# Reading a minibinder's interface with a curlin repeat protein

Let us begin with the surface our binder covers: an exposed strand edge on a curlin associated repeat-containing protein from Alkalimonas, together with the neighboring loops and a patch of hydrophobic side chains.

Here is the target: MLTNAKLFLLSALFFSPWLSAELSLPLTSLLERQQMANQVVLEQNGSMNAMLVEQLGQSNVALLQQAGYLNQLVLRQMGVGNRAEIAQAGSLNQVDVLQRGDFNLIQIQQFGGSGFSIQQIGNNAELSVVQY

And here is our starting minibinder, 92 residues long: SNKLPIKIDIGMSKKDLEKMLEPILEAIEELAEGEEDEDIEVEVEDLDEAYLRVSIKIPKSKKEKAIKAFYKLIEFAKKNGDGADLSLTILN

Backbone model:
Amino acid sequence: MLTNAKLFLLSALFFSPWLSAELSLPLTSLLERQQMANQVVLEQNGSMNAMLVEQLGQSNVALLQQAGYLNQLVLRQMGVGNRAEIAQAGSLNQVDVLQRGDFNLIQIQQFGGSGFSIQQIGNNAELSVVQY
Amino acid sequence: SNKLPIKIDIGMSKKDLEKMLEPILEAIEELAEGEEDEDIEVEVEDLDEAYLRVSIKIPKSKKEKAIKAFYKLIEFAKKNGDGADLSLTILN
């Protein structure tokens, strides 16, 4: 869904070519921010679940889900283009993840009611973990 | 730019609100202390007939206070068996 500001800027470019240079700078900046923005999608279903997410850099993506009771998730992404997909189901699951570098992917599914920590340091690294 | 890039979300049933109200208000009060130019924002959203979410949006300068407040809320919920879901998001 386009915001009202984006819709207004787009319409101005079609109807006023003499102003396009001045208006294109705000539109260019908005599009660059959207491409470079960090993104978090989180869902908590249940009770007493806790999440801490810190994203430092650009274009990092976190897709996080907790379903159950007393699950704890800490994610820190530092760099460019890192992606984390983490799901905790059940109770008393704990995970602490650090991604440092660029274009790293981590996928974690945790069911077993225990905890662990992962540091993914590098570039273009991929890791998938399922804990029962 | 995002003026308030740090957010604490507290999701709970409306039945649990009475128990969680005091620790939430204390967190808000502690986060609101200091320079007037660095105000927090608080929003309450009904999710459905039984559930709500309190969102506290916090300026970057108060990052350490936000982390402390978040962990104090977690400890309170654990100690009192309250049914709140808690998240802290810190963006660049």

Every structure and binding effect we discuss is computed, not measured.

The binder's fourth strand and terminal residue pair, backbone to backbone, with the target from Met48 to Gln55. Its second helix lies against the target's Met48, Ala50, Met51, Leu52 and Leu70. At each step we rank a variant against the reference, meaning the best design so far. Edits are always in the binder.

## Step 1: G81S

Gly81 sits in the loop before the binder's fourth strand and just grazes target Met48. In summary, G81S is predicted to be a neutral change. Serine makes the same faint contact, so its hydroxyl appears to add nothing, and we keep glycine.

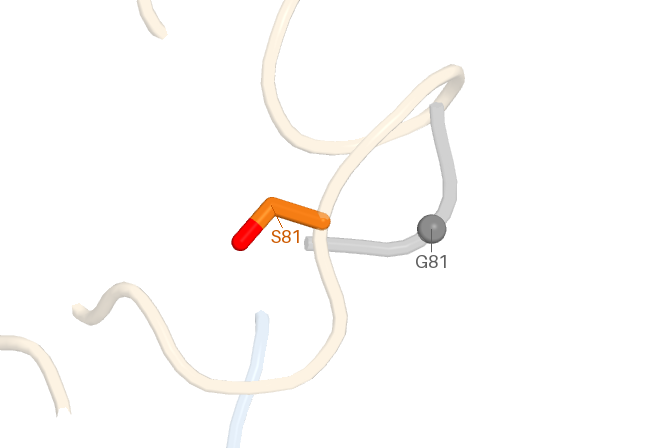
G81S, with the old binder laid onto the new pose, has the old side chain in gray and the new in orange, while target residues, otherwise blue, are too distant to draw. Only one of the repeated predictions is pictured each time, with dashes for its possible hydrogen bonds; the text counts only contacts that most of the models share.

## Step 2: Y71E

Tyr71, on the second helix, rests against target Leu52. For Y71E, predicted affinity declines from the reference. The variant has no reliable pose, but a carboxylate is plausibly a poor substitute for an aromatic ring beside leucine. Tyrosine stays.

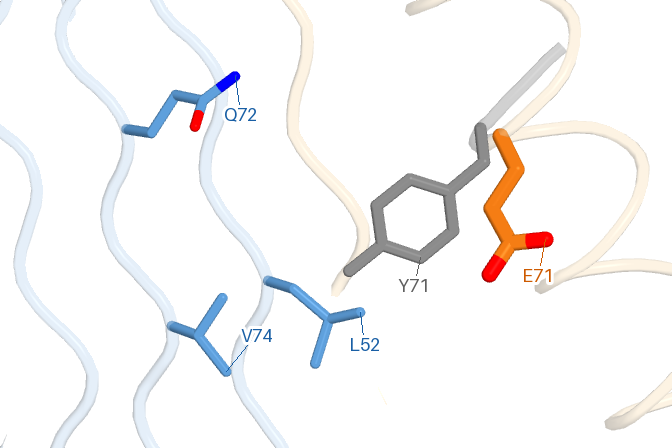
Y71E is shown with target Leu52, Gln72 and Val74.

## Step 3: D82Y

Back in the binder's loop, Asp82 brushes target Ser47 and Met48. There is reason to expect that D82Y makes binding weaker, so we leave it behind. We cannot place this variant with confidence, though perhaps the loop accommodates a bulky ring poorly.

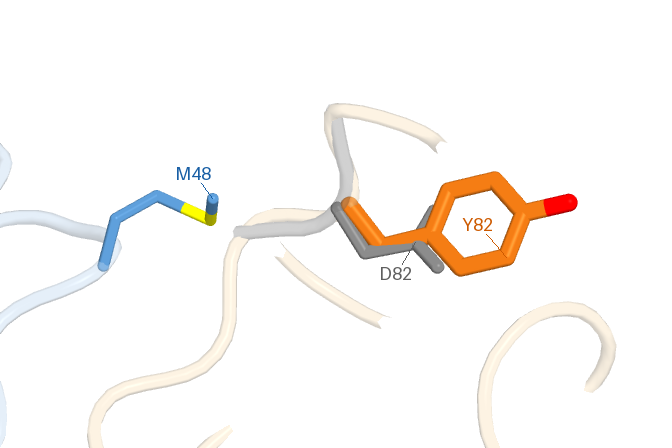
D82Y is laid onto the reference pose beside target Met48.

## Step 4: F70Y/S87M/N92T

Phe70, on the second helix, lies against target Met51 and Leu52, while Ser87, on the fourth strand, skims target Leu42, Gln44 and Met51. The binder's terminal Asn92 touches target Leu56 and hydrogen-bonds to the backbones of Gln55 and Gly57.

All told, this variant is predicted to bind more weakly, and we drop it. Its pose is uncertain. A new hydroxyl in a hydrophobic patch or the loss of the asparagine amide could matter, but we cannot separate the edits.

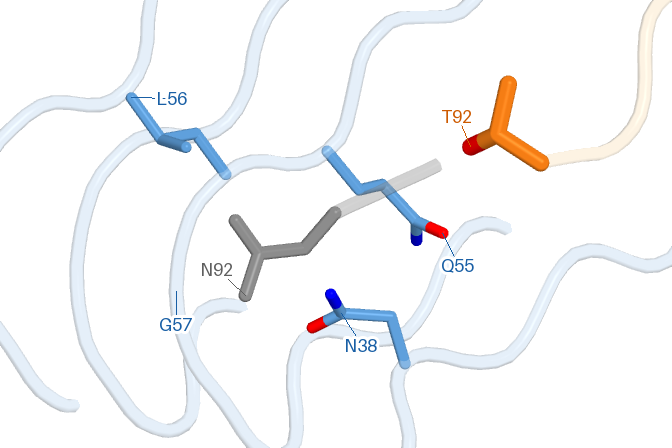
N92T is laid onto the reference pose near target Asn38, Gln55, Leu56 and Gly57.

## Step 5: D82H

We return to Asp82 and its light contact with target Ser47 and Met48. Should D82H be made, recognition of the target is expected to deteriorate. No dependable pose emerges. Histidine, like tyrosine, brings a flat ring that may not suit this loop, and the reference stands.

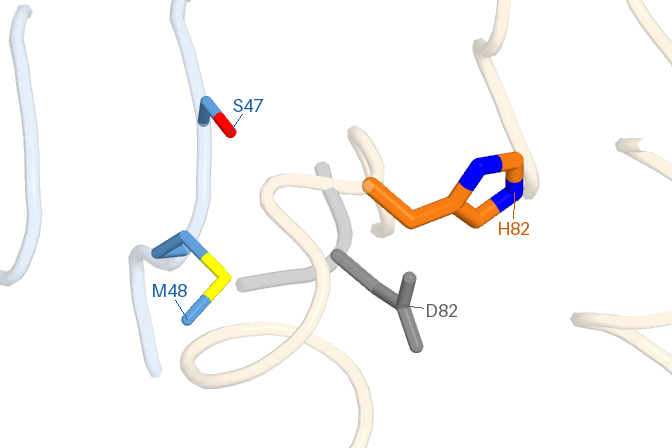
D82H is overlaid on the reference pose with target Ser47 and Met48.

## Step 6: K63I/S87E/L88I

Lys63, on the second helix, forms a salt bridge with target Glu54. On the binder's fourth strand, Ser87 grazes target Leu42, Gln44 and Met51, while Leu88 pairs with target Met51 and Val53 and leans on Leu52.

With these edits, the binder's predicted grip loosens, and we keep none. The pose is unresolved. Removing the salt bridge is one possible cost, though the added charge or the altered branching on the strand could also contribute.

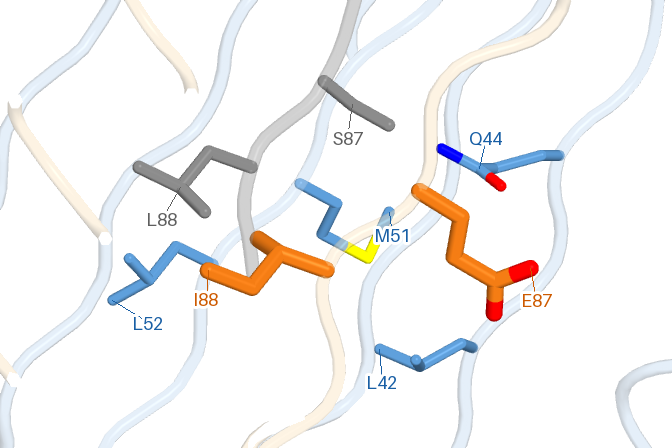
L88I and S87E appear with target Leu42, Gln44, Met51 and Leu52.

## Step 7: K78W

Lys78, on the second helix, lies across target Met48 and Leu70. The prediction for K78W amounts to a neutral change. Tryptophan keeps target Leu70 and exchanges Met48 for Gln72, apparently an even trade. We stay with lysine.

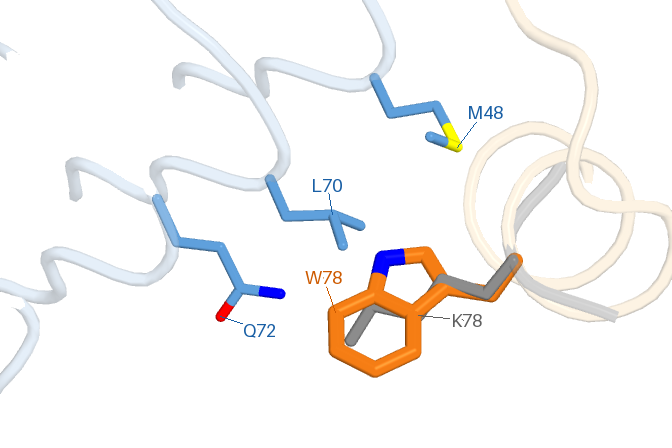
K78W is shown among target Met48, Leu70 and Gln72.

## Step 8: A77Y/D82Y/D85S

Ala77, on the second helix, touches target Met48, and Asp82 brushes target Ser47 and Met48. Asp85, on the fourth strand, sits against target Gln44 and Ser47, hydrogen-bonding to the backbone of Met48 and to both backbone and side chain of Asn49.

Computed affinity falls below the reference, which we retain. There is no trustworthy pose to inspect. Since D82Y is unfavorable alone, we learn little about its companions.

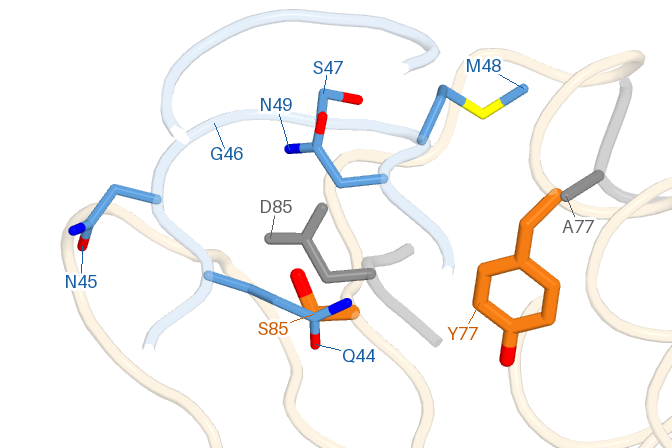
D85S and A77Y are laid onto the reference pose beside target Gln44 through Asn49.

## Step 9: G11K/I74V/D85L

Gly11, on the first strand, has no lasting target contact. Ile74, on the second helix, meets target Ala50, and Asp85 makes those hydrogen bonds to target Met48 and Asn49.

We have reason to expect far stronger binding, and this variant becomes the reference. Lys11 makes no steady contact either, and Val74 still meets target Ala50. Leu85 gives up the aspartate's hydrogen bonds and nestles against target Gln44, Asn45, Ser47 and Asn49. Leucine may cover this polar surface without the cost of stripping water from a charge, but here the three edits share the credit.

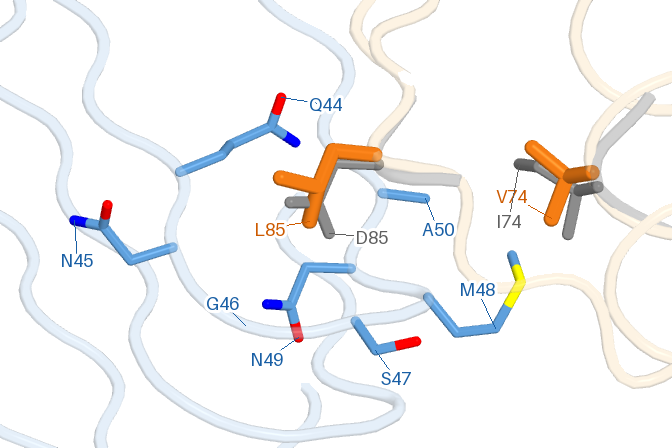
D85L and I74V appear with target Gln44 through Ala50.

## Step 10: N92T

Recall that Asn92 pairs with target Gln55, touches Leu56 and hydrogen-bonds to the Gly57 backbone. All told, N92T is predicted to bind far more weakly. Of those contacts, threonine preserves only the backbone pairing. It probably lacks the reach of the amide, so asparagine stays.

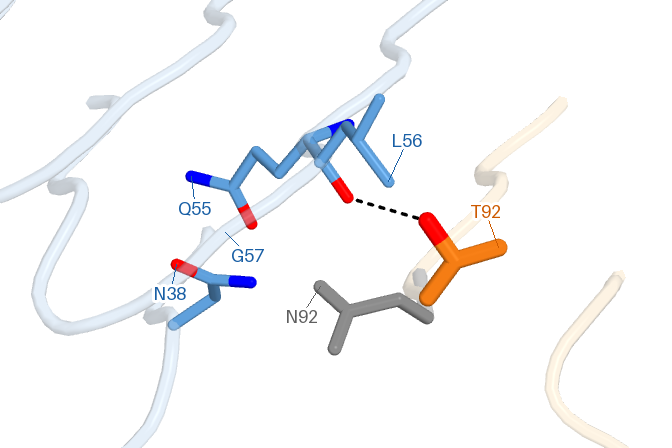
N92T is shown with target Asn38, Gln55, Leu56 and Gly57.

## Step 11: L86A

Leu86, on the fourth strand, hydrogen-bonds through its backbone to target Gln44, Asn49 and Met51. Should we make L86A, predicted recognition deteriorates sharply. Alanine retains all those bonds, so the contacts do not explain the loss. Leucine, which we keep, may support the strand's shape or the binder's own packing.

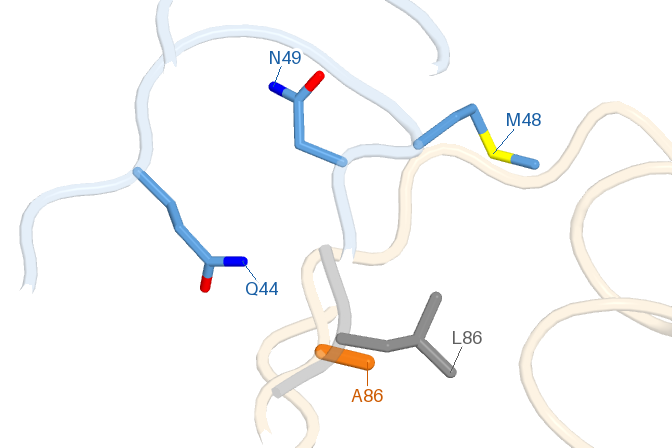
L86A appears beside target Gln44, Met48 and Asn49.

## Step 12: F70Y/L86E/N92E

Phe70 rests on target Met51 and Leu52, Leu86 bonds to target Gln44, Asn49 and Met51, and Asn92 engages target Gln55 through Gly57. Alter all three this way, and the modelled grip loosens greatly. No convincing pose remains, and we discard the variant. Losing Leu86 or Asn92 is costly in the single edits we have seen, so either could contribute here.

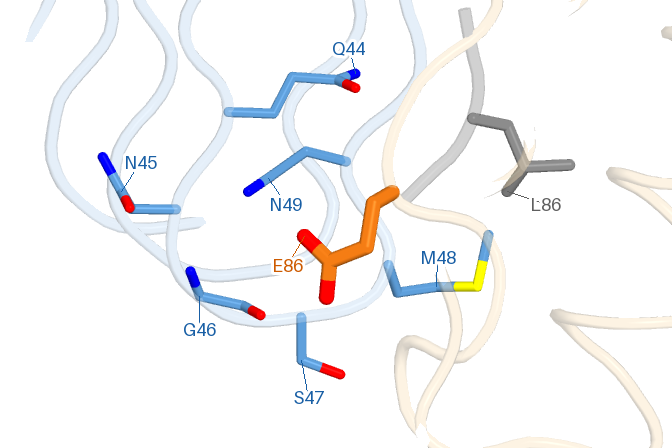
L86E is laid onto the reference pose alongside target Gln44 through Asn49.

## Step 13: D82I

Asp82 still makes only glancing contact with target Ser47 and Met48. In summary, D82I is a predicted improvement, and it joins the reference. Isoleucine merely grazes target Met48, so contacts offer little explanation. A branched aliphatic side chain may suit the loop better than aspartate or a ring, although tyrosine and histidine were tried in a different background.

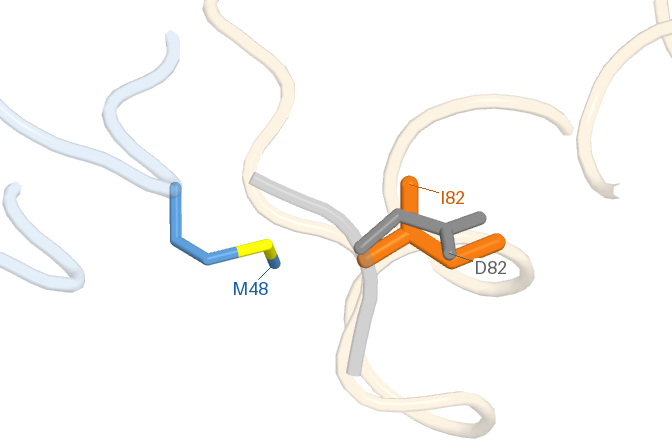
D82I is shown next to target Met48.

## Step 14: A77W/I90Y/N92H

In this reference, Ala77 only skims target Met48. Ile90, on the fourth strand, pairs with target Val53 and Gln55 and touches Glu54, while Asn92 holds target Gln55 through Gly57.

Predicted affinity drops far below the reference, and we pass over these edits. Trp77 reaches target Met48 and Asn49. Tyr90 gains target Leu56 but loses its backbone bond to Gln55, and His92 merely brushes the target. Elsewhere, binder Val74 leaves target Ala50, and Leu85 leaves target Asn45. Together, the larger side chains may pry the interface apart.

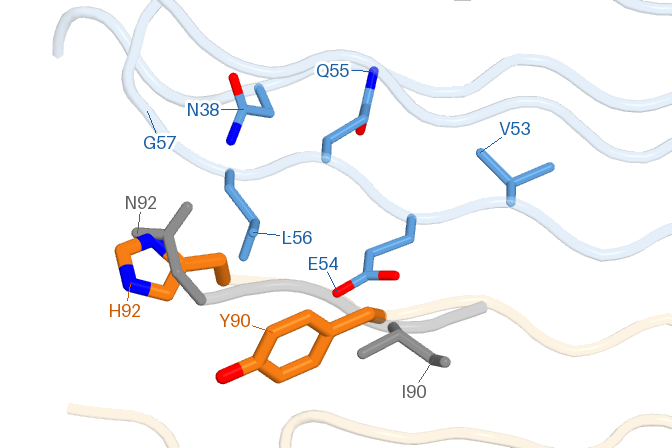
I90Y and N92H appear with target Asn38 and Val53 through Gly57, with the old binder laid onto the new pose.

## Step 15: G83D

Gly83, just before the fourth strand, lightly touches target Ser47 and Met48. There is reason to expect that G83D strengthens binding, and we carry it forward. Asp83 hydrogen-bonds to target Ser47, as the backbone of binder Ala84 now does, and Leu86 settles against target Met48. Replacing a flexible glycine with a hydrogen-bond acceptor probably steadies this junction.

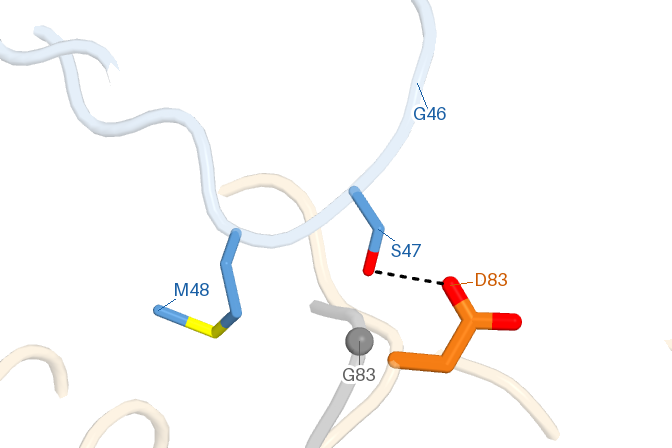
G83D is shown with target Gly46, Ser47 and Met48.

## Step 16: L4I/P23A/L85D

Leu4, in a loop, and Pro23, on the first helix, have no persistent target contacts. Leu85 covers target Gln44 through Ser47, plus Asn49.

All told, this variant is predicted to bind far more weakly, so the reference holds. Ile4 and Ala23 make no steady contacts, and Asp85 recovers its hydrogen bonds. The pose shifts, bringing binder Leu25 against target Leu9 and binder Glu29 into a salt bridge with target Lys6. Meanwhile Phe70 loses target Leu52, Ala77 loses target Met48, and Ala84 loses its bond to target Ser47. Alongside step 9, this suggests a preference for leucine at position 85, though neither step isolates it.

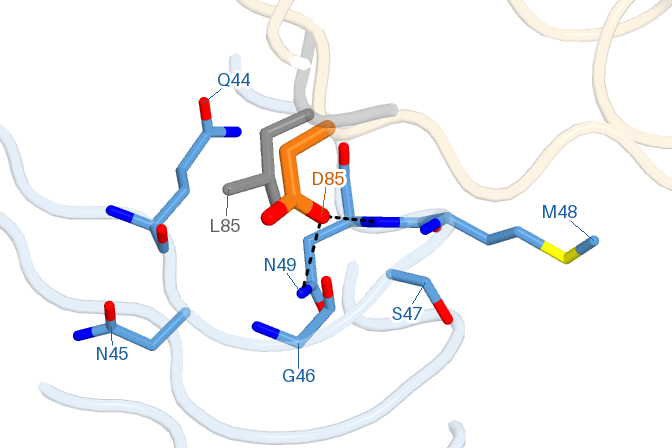
L85D appears with target Gln44 through Asn49, with the old binder laid onto the new pose.

## The design and its target

Our best design overall carries G11K/I74V/D82I/G83D/D85L and is predicted to bind far better than the start.

Its sequence is: SNKLPIKIDIKMSKKDLEKMLEPILEAIEELAEGEEDEDIEVEVEDLDEAYLRVSIKIPKSKKEKAIKAFYKLVEFAKKNGIDALLSLTILN

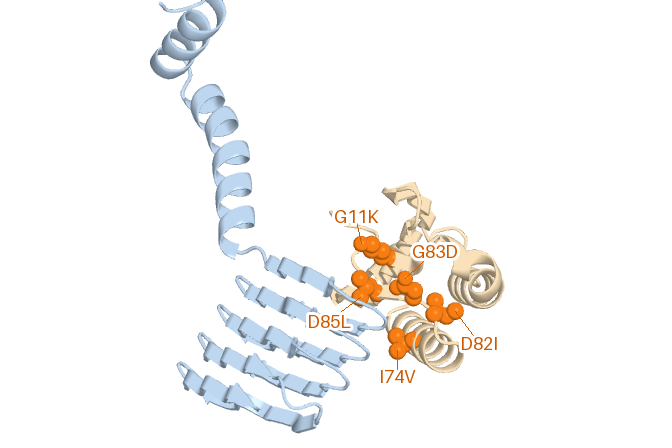
The whole final complex shows the target in pale blue, the binder in pale orange and the side chains that differ from the start as orange spheres.

So what does this target want? The predictions favor a binder strand that pairs along its edge through Ala84, Leu86, Leu88 and Ile90. They favor ending with Asn92, whose side chain in the final model reaches target Asn38 as well as Leu56 and Gly57. At the strand's other end, they favor an aliphatic isoleucine at binder position 82, a hydrogen-bonding aspartate at 83 and, less certainly, a nonpolar leucine at 85.

On the binder's helix, the favored design keeps aromatic Phe70 and Tyr71 over target Leu52, compact Val74 and Ala77 against target Ala50 and Met48, and positive Lys63 opposite target Glu54. Binder position 78 accepts lysine or tryptophan.

The predictions argue against glutamate at binder position 71, tyrosine or histidine at 82, trimming Leu86 and replacing Asn92. Large rings at 77 and 90 are suspect too, though we see them only in combinations. Across the series, the favored designs keep the strand pairing intact and refine the side chains around it.